Student: A tryptophan on one helix stands out at this site on the ribonuclease VapC. The target sequence is: MIVVGDTSGLVAAFNPADEEHSRARAVLQEAALTVLSPLVLLEIEHVTTRNINRDAAYAVNDWLLAQERGGRIAIAEVTAEVLRVARQVQRRYAALKLDLTDATNVALAERYETADILTLDRRDFRAVAPLTAHDAFRVLPDDF

The starting nanobody, numbered sequentially along its chain, is: EVQLVESGGGLVQAGGSLRLSCVASGITSGMDYMAWYRQPPGNERDWVATIYKERKAYADSVKGRFTVSRDNAKNTLYLQMNSLEPEDTATYYCWDFETDIWGQGTLVTVSS

A model of the two together, with the target as the first chain:
């Protein structure tokens, strides 16, 4: 499966002390490809810096880039075209007040033809319809 | 199958030093991102140090006293612990990021 990685799910997958670690890590291990945006990468750095420290965050950054070279992880290009799709999602679901990172994940899920999202923050992805032909997002790890 | 085995724990007086070892066995390719954690008695497991290739990171409470290192030829991760304090008393675990495998732990007791 191809999975779009959201910040909360990836942080849990990378932190063995997280209560959700084993469940989030199982998603990462099952995926043939994990896709993340540069917006998610920045958020992972911020969260890891706050929760641990900057040097630990740099180790995660270096590891993610090594996995991209190896083909397990794709760091997606976020062009103006992708952002225009993300803005359409934000406008369509204005009541949810989606941030740009969440809306970009919806756009990337369409680009990679997947409805699988790795996230612990399930409320918004339960409410938003995929831009693909899928009826609903599969919100992992909960929907395993 | 991959296994991690810690050793080198024991009883030491405050101000003393210990070196912990974590020996990896089985198929160990890709074990270049590893960490040490510790679990004080009755507490949760706390992060101590991480190594990824040449990059090392330390918890504030151990920075300057502990050094993480790796001998790739021996598939061994080390934790050099200097200037030990009673608050360093814990079971120490190694963890491998890629395989998500823990060792069994080694107990360090620091007496005052």
């Amino acid at each position: 499966m191809i999975v779009v990685g959201d910040t909360s799910g990836l942080v849990a997958a990378f932190n063995p002390a997280d209560e959700e670690h084993s469940r989030a890590r199982a998603v990462l291990q099952e995926a043939a490809l994990t896709v993340l945006s540069p917006l998610v990468l920045l958020e992972i750095e911020h969260v890891t810096t706050r929760n641990i420290n900057r040097d630990a965050a740099y180790a995660v950054n270096d590891w993610l880039l090594a996995q991209e070279r190896g083909g397990r992880i794709a760091i997606a290009e976020v062009t103006a075209e992708v952002l225009r799709v993300a803005r359409q999602v934000q406008r369509r679901y204005a009541a949810l007040k989606l941030d740009l990172t969440d809306a970009t994940n919806v756009a990337l899920a369409e680009r990679y033809e997947t409805a699988d999202i790795l996230t612990l923050d399930r409320r918004d992805f339960r409410a938003v319809a995929p831009l693909t032909a899928h009826d609903a997002f599969r919100v992992l790890p909960d929907d395993f | 199958e991959v296994q991690l085995v810690e050793s080198g724990g024991g009883l030491v007086q405050a101000g003393g030093s210990l070196r912990l070892s974590c020996v990896a066995s089985g198929i160990t390719s890709g074990m270049d991102y590893m960490a040490w954690y510790r679990q004080p008695p009755g507490n949760e497991r706390d992060w101590v140090a991480t190594i990824y290739k040449e990059r090392k990171a330390y918890a504030d409470s151990v920075k300057g006293r502990f050094t993480v290192s790796r001998d790739n030829a021996k598939n061994t991760l080390y934790l050099q612990m200097n200037s030990l304090e009673p608050e360093d008393t814990a079971t120490y675990y190694c963890w491998d990021f890629e395989t998500d495998i823990w060792g069994q732990g080694t107990l360090v007791t620091v007496s005052s």

How do they meet?

Tutor: That tryptophan, target W63, lies against binder Y33, Y52 and F97, while binder Y37, W95 and W102 gather around target P16. Every structure and outcome here comes from computation, with no assay behind it.

Student: Does R55N/F97L hurt binding?

Tutor: No, it is predicted to help, and becomes the parent sequence. In CDR2, N55 trades arginine's salt bridge with target D62 for a hydrogen bond, keeping target A59 but losing target Y58. In CDR3, L97 still packs against target F14 and W63, with a backbone hydrogen bond to R25. Binder Y33 also reaches target V60. Smaller side chains may fit more easily, but neither mutation can be credited alone.

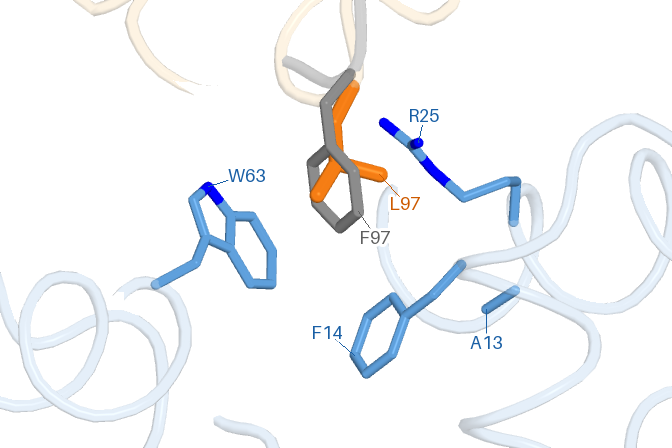
F97L beside target F14, R25 and W63, with the old side chain gray, the new one orange and target residues blue. Only one of the repeated predictions is pictured each time, with dashes for its possible hydrogen bonds; some don't hold up in repeat predictions, and the text doesn't count them.

Student: Is Y52F/L97G expected to keep, gain or lose binding?

Tutor: It is likely to lose a great deal, and no reliable complex emerges. Y52, which rests on target D62 and W63, loses its hydroxyl. Glycine removes the side chain covering target F14 and W63, and may loosen CDR3.

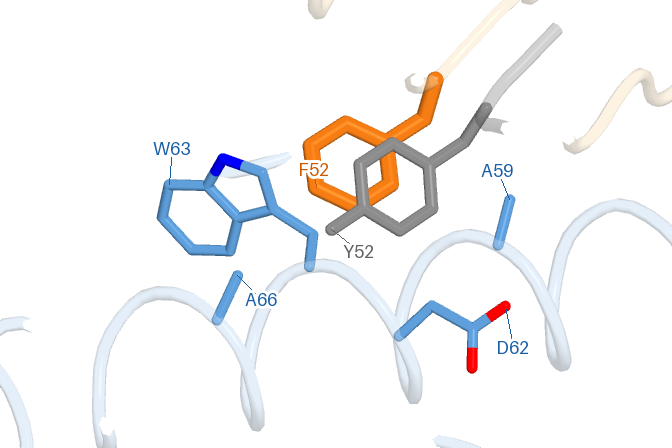
Y52F near target A59, D62, W63 and A66.

Student: Does D32P/N55R/E98I bind less or more avidly than the parent sequence?

Tutor: Far less avidly, by prediction, with no dependable placement. Binder D32 has no steady target contact, but proline could distort CDR1. Isoleucine cannot keep E98's salt bridge to target R72. R55 simply restores the starting residue, so I suspect the other mutations more.

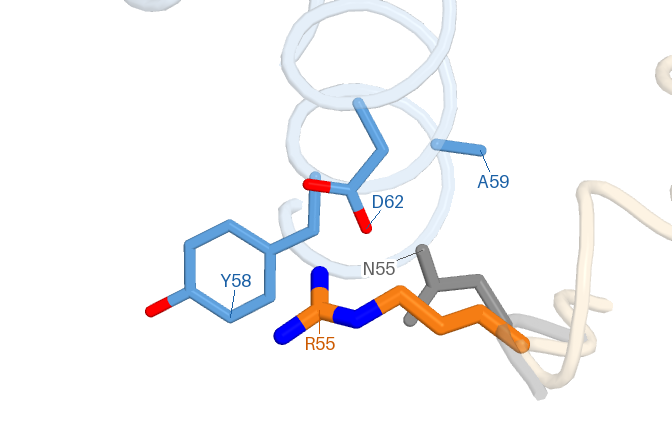
N55R, overlaid on the earlier pose, near target Y58, A59 and D62.

Student: Is the interaction likely to be reinforced by Y58Q/T99V?

Tutor: Yes, likely reinforced, and this is the new parent sequence. Binder position 58 bonds to target N53 through its backbone, which glutamine does equally well. V99, like the threonine, only grazes target R25. These contacts do not explain the gain.

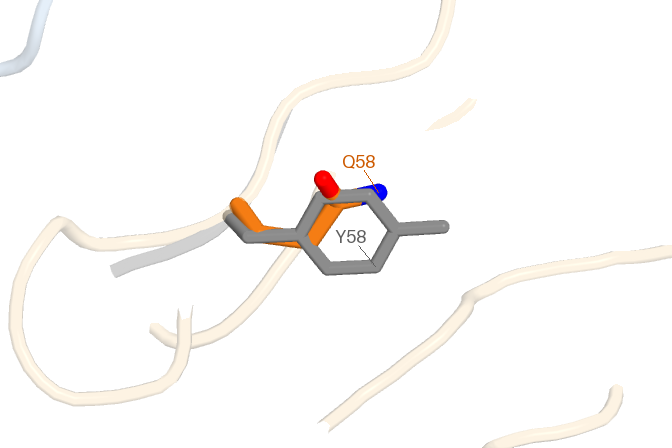
Y58Q, with no target residue close enough to be drawn.

Student: In which direction does Y52L/A57V/L97P push binding?

Tutor: Steeply downward in the prediction, with no settled pose. Leucine removes the ring lying on target D62 and W63, and valine adds branched bulk against target D55 and A56. Proline has no amide hydrogen and restricts the backbone, which could upset position 97's bond to target R25.

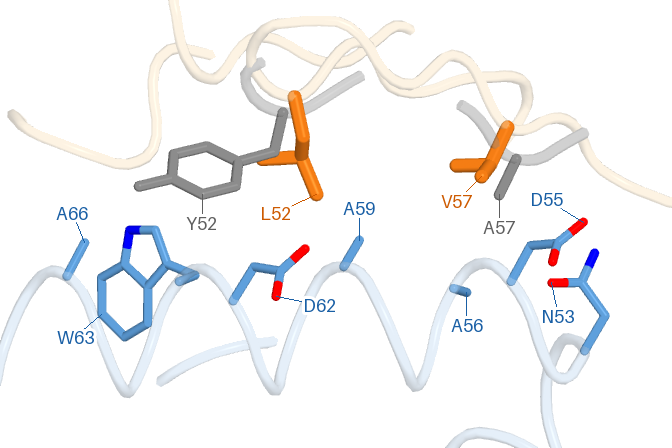
Y52L and A57V near target D55, A56, D62 and W63.

Student: Does K56I/A57S/L97G hurt?

Tutor: Yes, predicted binding drops sharply, and the docking is uncertain. Binder K56 only brushes target D55, and serine adds polarity where A57 packs on target D55 and A56. Glycine again strips the cover from target F14 and W63, making it a plausible but unproven cause.

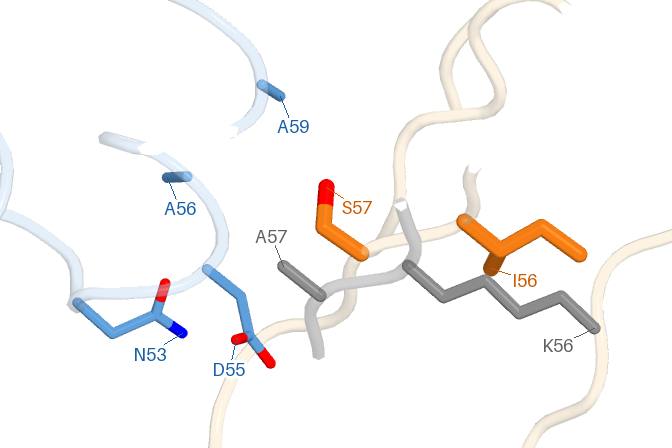
A57S and K56I near target N53, D55, A56 and A59.

Student: Should Y33F/N55R keep, gain or lose binding?

Tutor: It is likely to keep it, and the parent sequence stays unchanged. In CDR1, F33 packs on target A59, V60 and W63 just as tyrosine does, so the hydroxyl seems dispensable in this pose. R55 regains target Y58 and the D62 salt bridge, with no net benefit for the pair.

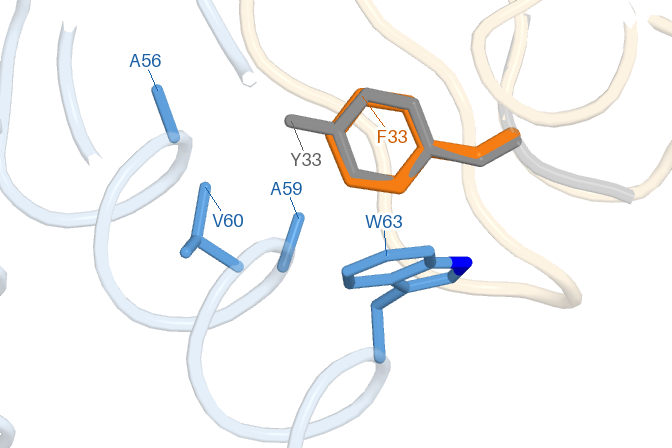
Y33F near target A56, A59, V60 and W63.

Student: Is Y33R/Y52H/Q58N a more or less avid binder?

Tutor: Much less avid, as modelled, and its position is unresolved. Arginine brings charge to the nonpolar patch of target A59, V60 and W63, while histidine offers target D62 and W63 a smaller, more polar ring. N58 could in principle keep the backbone bond to target N53, so the aromatic replacements look more suspect.

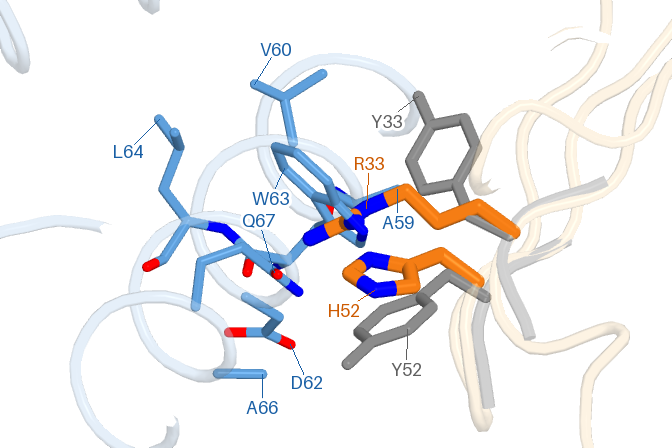
Y33R and Y52H, overlaid on the earlier pose, near target A59, V60, D62 and W63.

Student: Is Y52F/N55K likely to reinforce the interaction?

Tutor: No, it likely undermines it severely. F52 still packs on target D62 and W63, but K55 gives up asparagine's hydrogen bond and A59 packing, only skimming target Y58 and D62. A positive charge near an aspartate does not guarantee a salt bridge. The missing tyrosine hydroxyl may also matter.

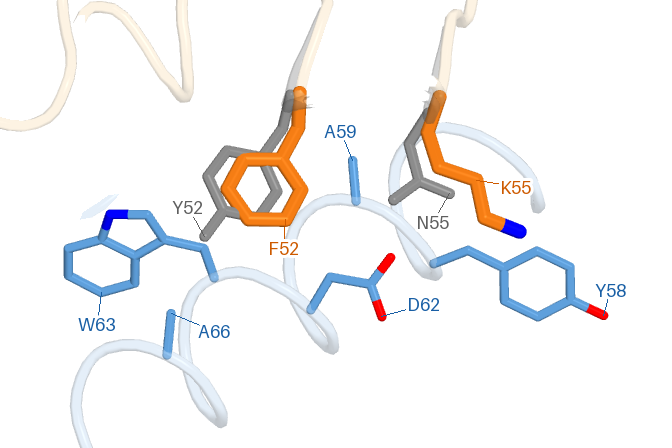
Y52F and N55K near target Y58, A59, D62 and W63.

Student: Which way does W95L/D100Q move binding?

Tutor: Far downward, by prediction, leaving no trustworthy complex. Binder W95 packs on target P16, and aromatic faces generally suit proline rings better than leucine does. Binder D100 hydrogen-bonds to target H21 and lies against R25, where the longer, neutral glutamine may fit poorly.

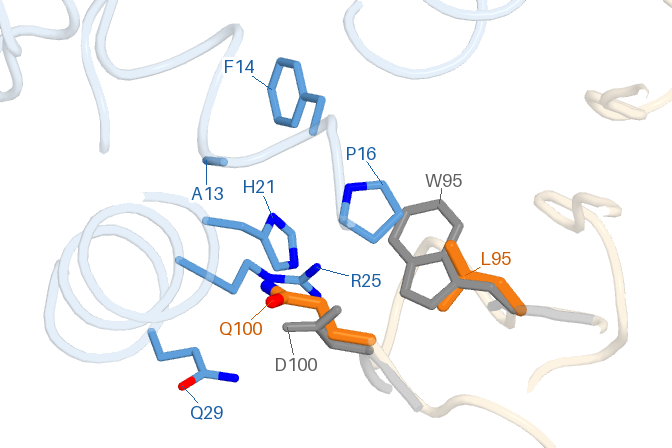
D100Q and W95L, overlaid on the earlier pose, near target P16, H21 and R25.

Student: Does L97M/E98F/D100N harm binding?

Tutor: Yes, the predicted harm is large, with no clear binding mode. Methionine remains nonpolar for target F14 and W63, but the other mutations remove negative charges beside target R72 and R25. That suggests CDR3 benefits from acidity facing these arginines.

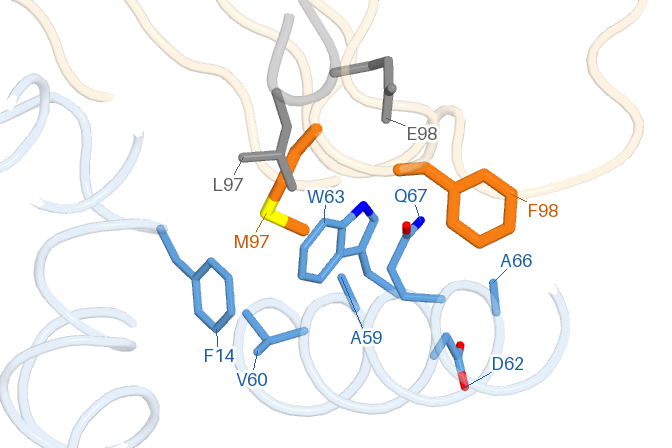
L97M and E98F near target F14, D62, W63 and Q67.

Student: Would Y33F/Y52K/L97W keep, gain or lose binding?

Tutor: It is likely to lose heavily, despite new contacts. W97 adds packing on target R25 and L28, and binder Y37 bonds to target N15. But K52 shifts onto target A59, V60 and W63, leaving F33 with only W63. Binder W47 loses target N53, and E98 loses its salt bridge. Extra bulk and a lysine on a nonpolar patch may disturb the fit.

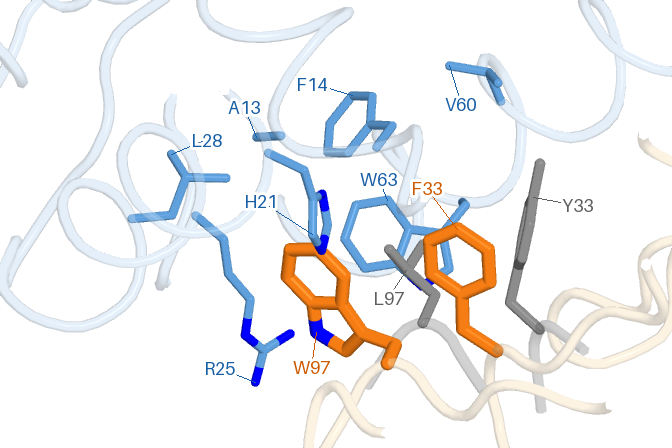
L97W and Y33F near target F14, R25, L28 and W63.

Student: Does Y33W/Q58A bind less or more avidly?

Tutor: Far less avidly, the prediction says, without a convincing pose. Tryptophan may be too large for the space against target A59, V60 and W63, where tyrosine and phenylalanine both fit. Alanine retains the backbone that bonds to target N53, though it could affect CDR2's shape.

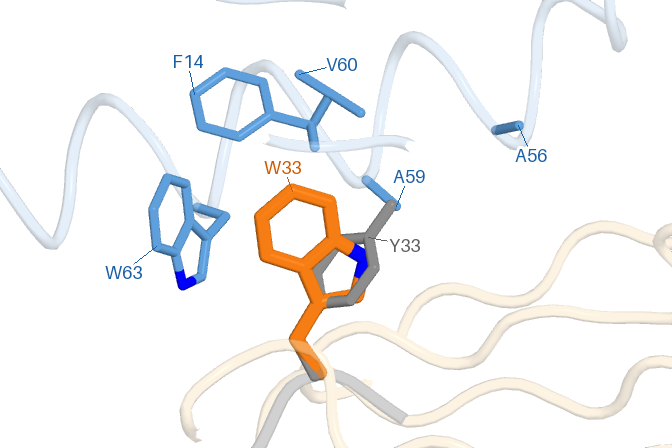
Y33W, overlaid on the earlier pose, near target A59, V60 and W63.

Student: Is A57Y/Q58Y/L97D expected to reinforce the interaction?

Tutor: Yes, likely reinforced, and it becomes the parent sequence. Where alanine touches target D55 and A56, Y57 spans target D55, Y58, A59 and D62, hydrogen-bonding to D62. The restored binder Y58 bonds through its backbone to target D55 as well as N53.

D97 gives up leucine's packing but keeps the backbone bond to target R25, adding a salt bridge there and hydrogen bonds to target W63 and Q67. Binder Y33 exchanges packing on target A59 and V60 for a hydrogen bond to A59's backbone. So position 97 can be polar, presumably because partners are within reach, though no mutation is isolated here.

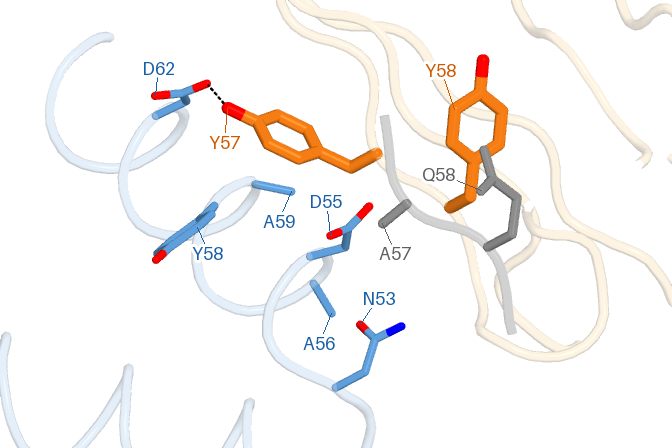
A57Y and Q58Y near target N53, D55, Y58, A59 and D62.

Student: In which direction does T50D/Y52F push binding?

Tutor: Strongly downward, as computed, with no secure placement. Binder T50 packs on target A59, so aspartate may bury an unpaired charge. Y52, now against target D62 and A66, again loses its hydroxyl. Every design replacing Y52 fares badly, but always alongside other mutations.

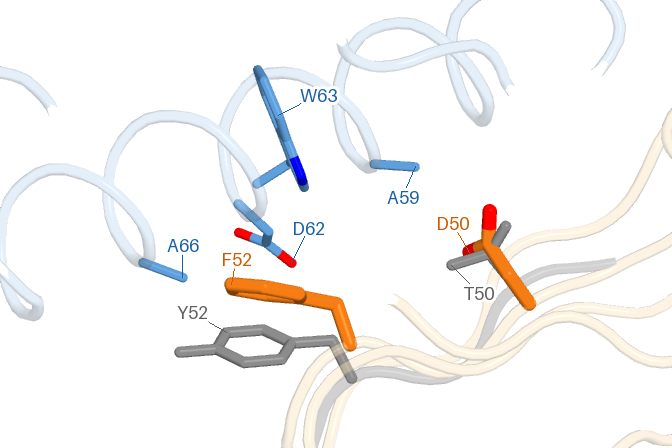
Y52F and T50D, overlaid on the earlier pose, near target A59, D62, W63 and A66.

Student: Does Y33F/Y57M hurt binding?

Tutor: Yes, it is predicted to hurt badly, and the pose becomes unreliable. Methionine lacks Y57's broad ring and its hydroxyl for target D62. Y33F seems tolerated earlier, but Y33 now hydrogen-bonds to the backbone of target A59, so its hydroxyl may have gained a role.

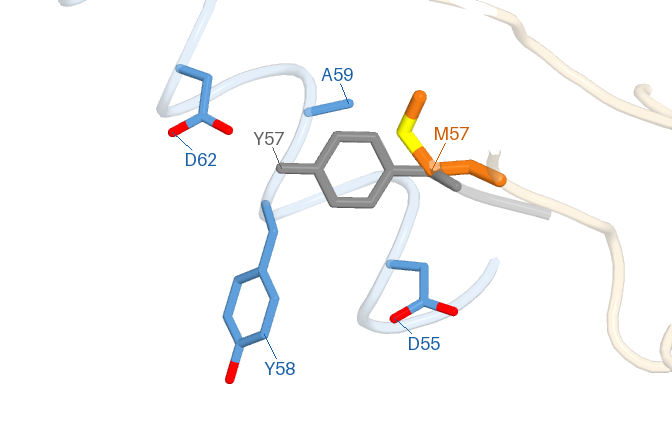
Y57M near target D55, Y58, A59 and D62.

Student: Which design comes out best overall?

Tutor: The one carrying R55N/A57Y/F97D/T99V relative to the start. It has a confidently modelled interface and far better predicted binding. Its sequence is: EVQLVESGGGLVQAGGSLRLSCVASGITSGMDYMAWYRQPPGNERDWVATIYKENKYYADSVKGRFTVSRDNAKNTLYLQMNSLEPEDTATYYCWDDEVDIWGQGTLVTVSS

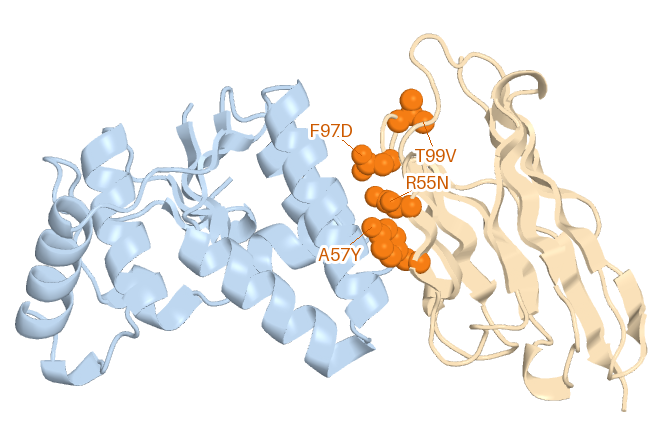
The final complex, with the target pale blue, the binder pale orange and side chains that differ from the start as orange spheres.

Student: What does this target want from a binder?

Tutor: The predictions favor tyrosines at binder positions 33, 52 and 57 along the target helix from D55 to A66, with N55 and Y57 hydrogen-bonding to target D62. They favor aromatic Y37, W95 and W102 around target P16, and W47 against target I52, D55 and A56. Binder position 58 contributes through its backbone, while framework D60 and K63 meet target N53 and D55.

In CDR3, they favor short acidic side chains: D97 for target R25, W63 and Q67, and D100 for target H21 and R25. Leucine also serves at 97 in the earlier pose.

They disfavor designs with glycine, proline or tryptophan at 97, arginine or tryptophan at 33, aspartate at 50, lysine at 55, or replacements of Y52, W95 or D100. Since the mutations all come in combination, each individual preference remains an inference.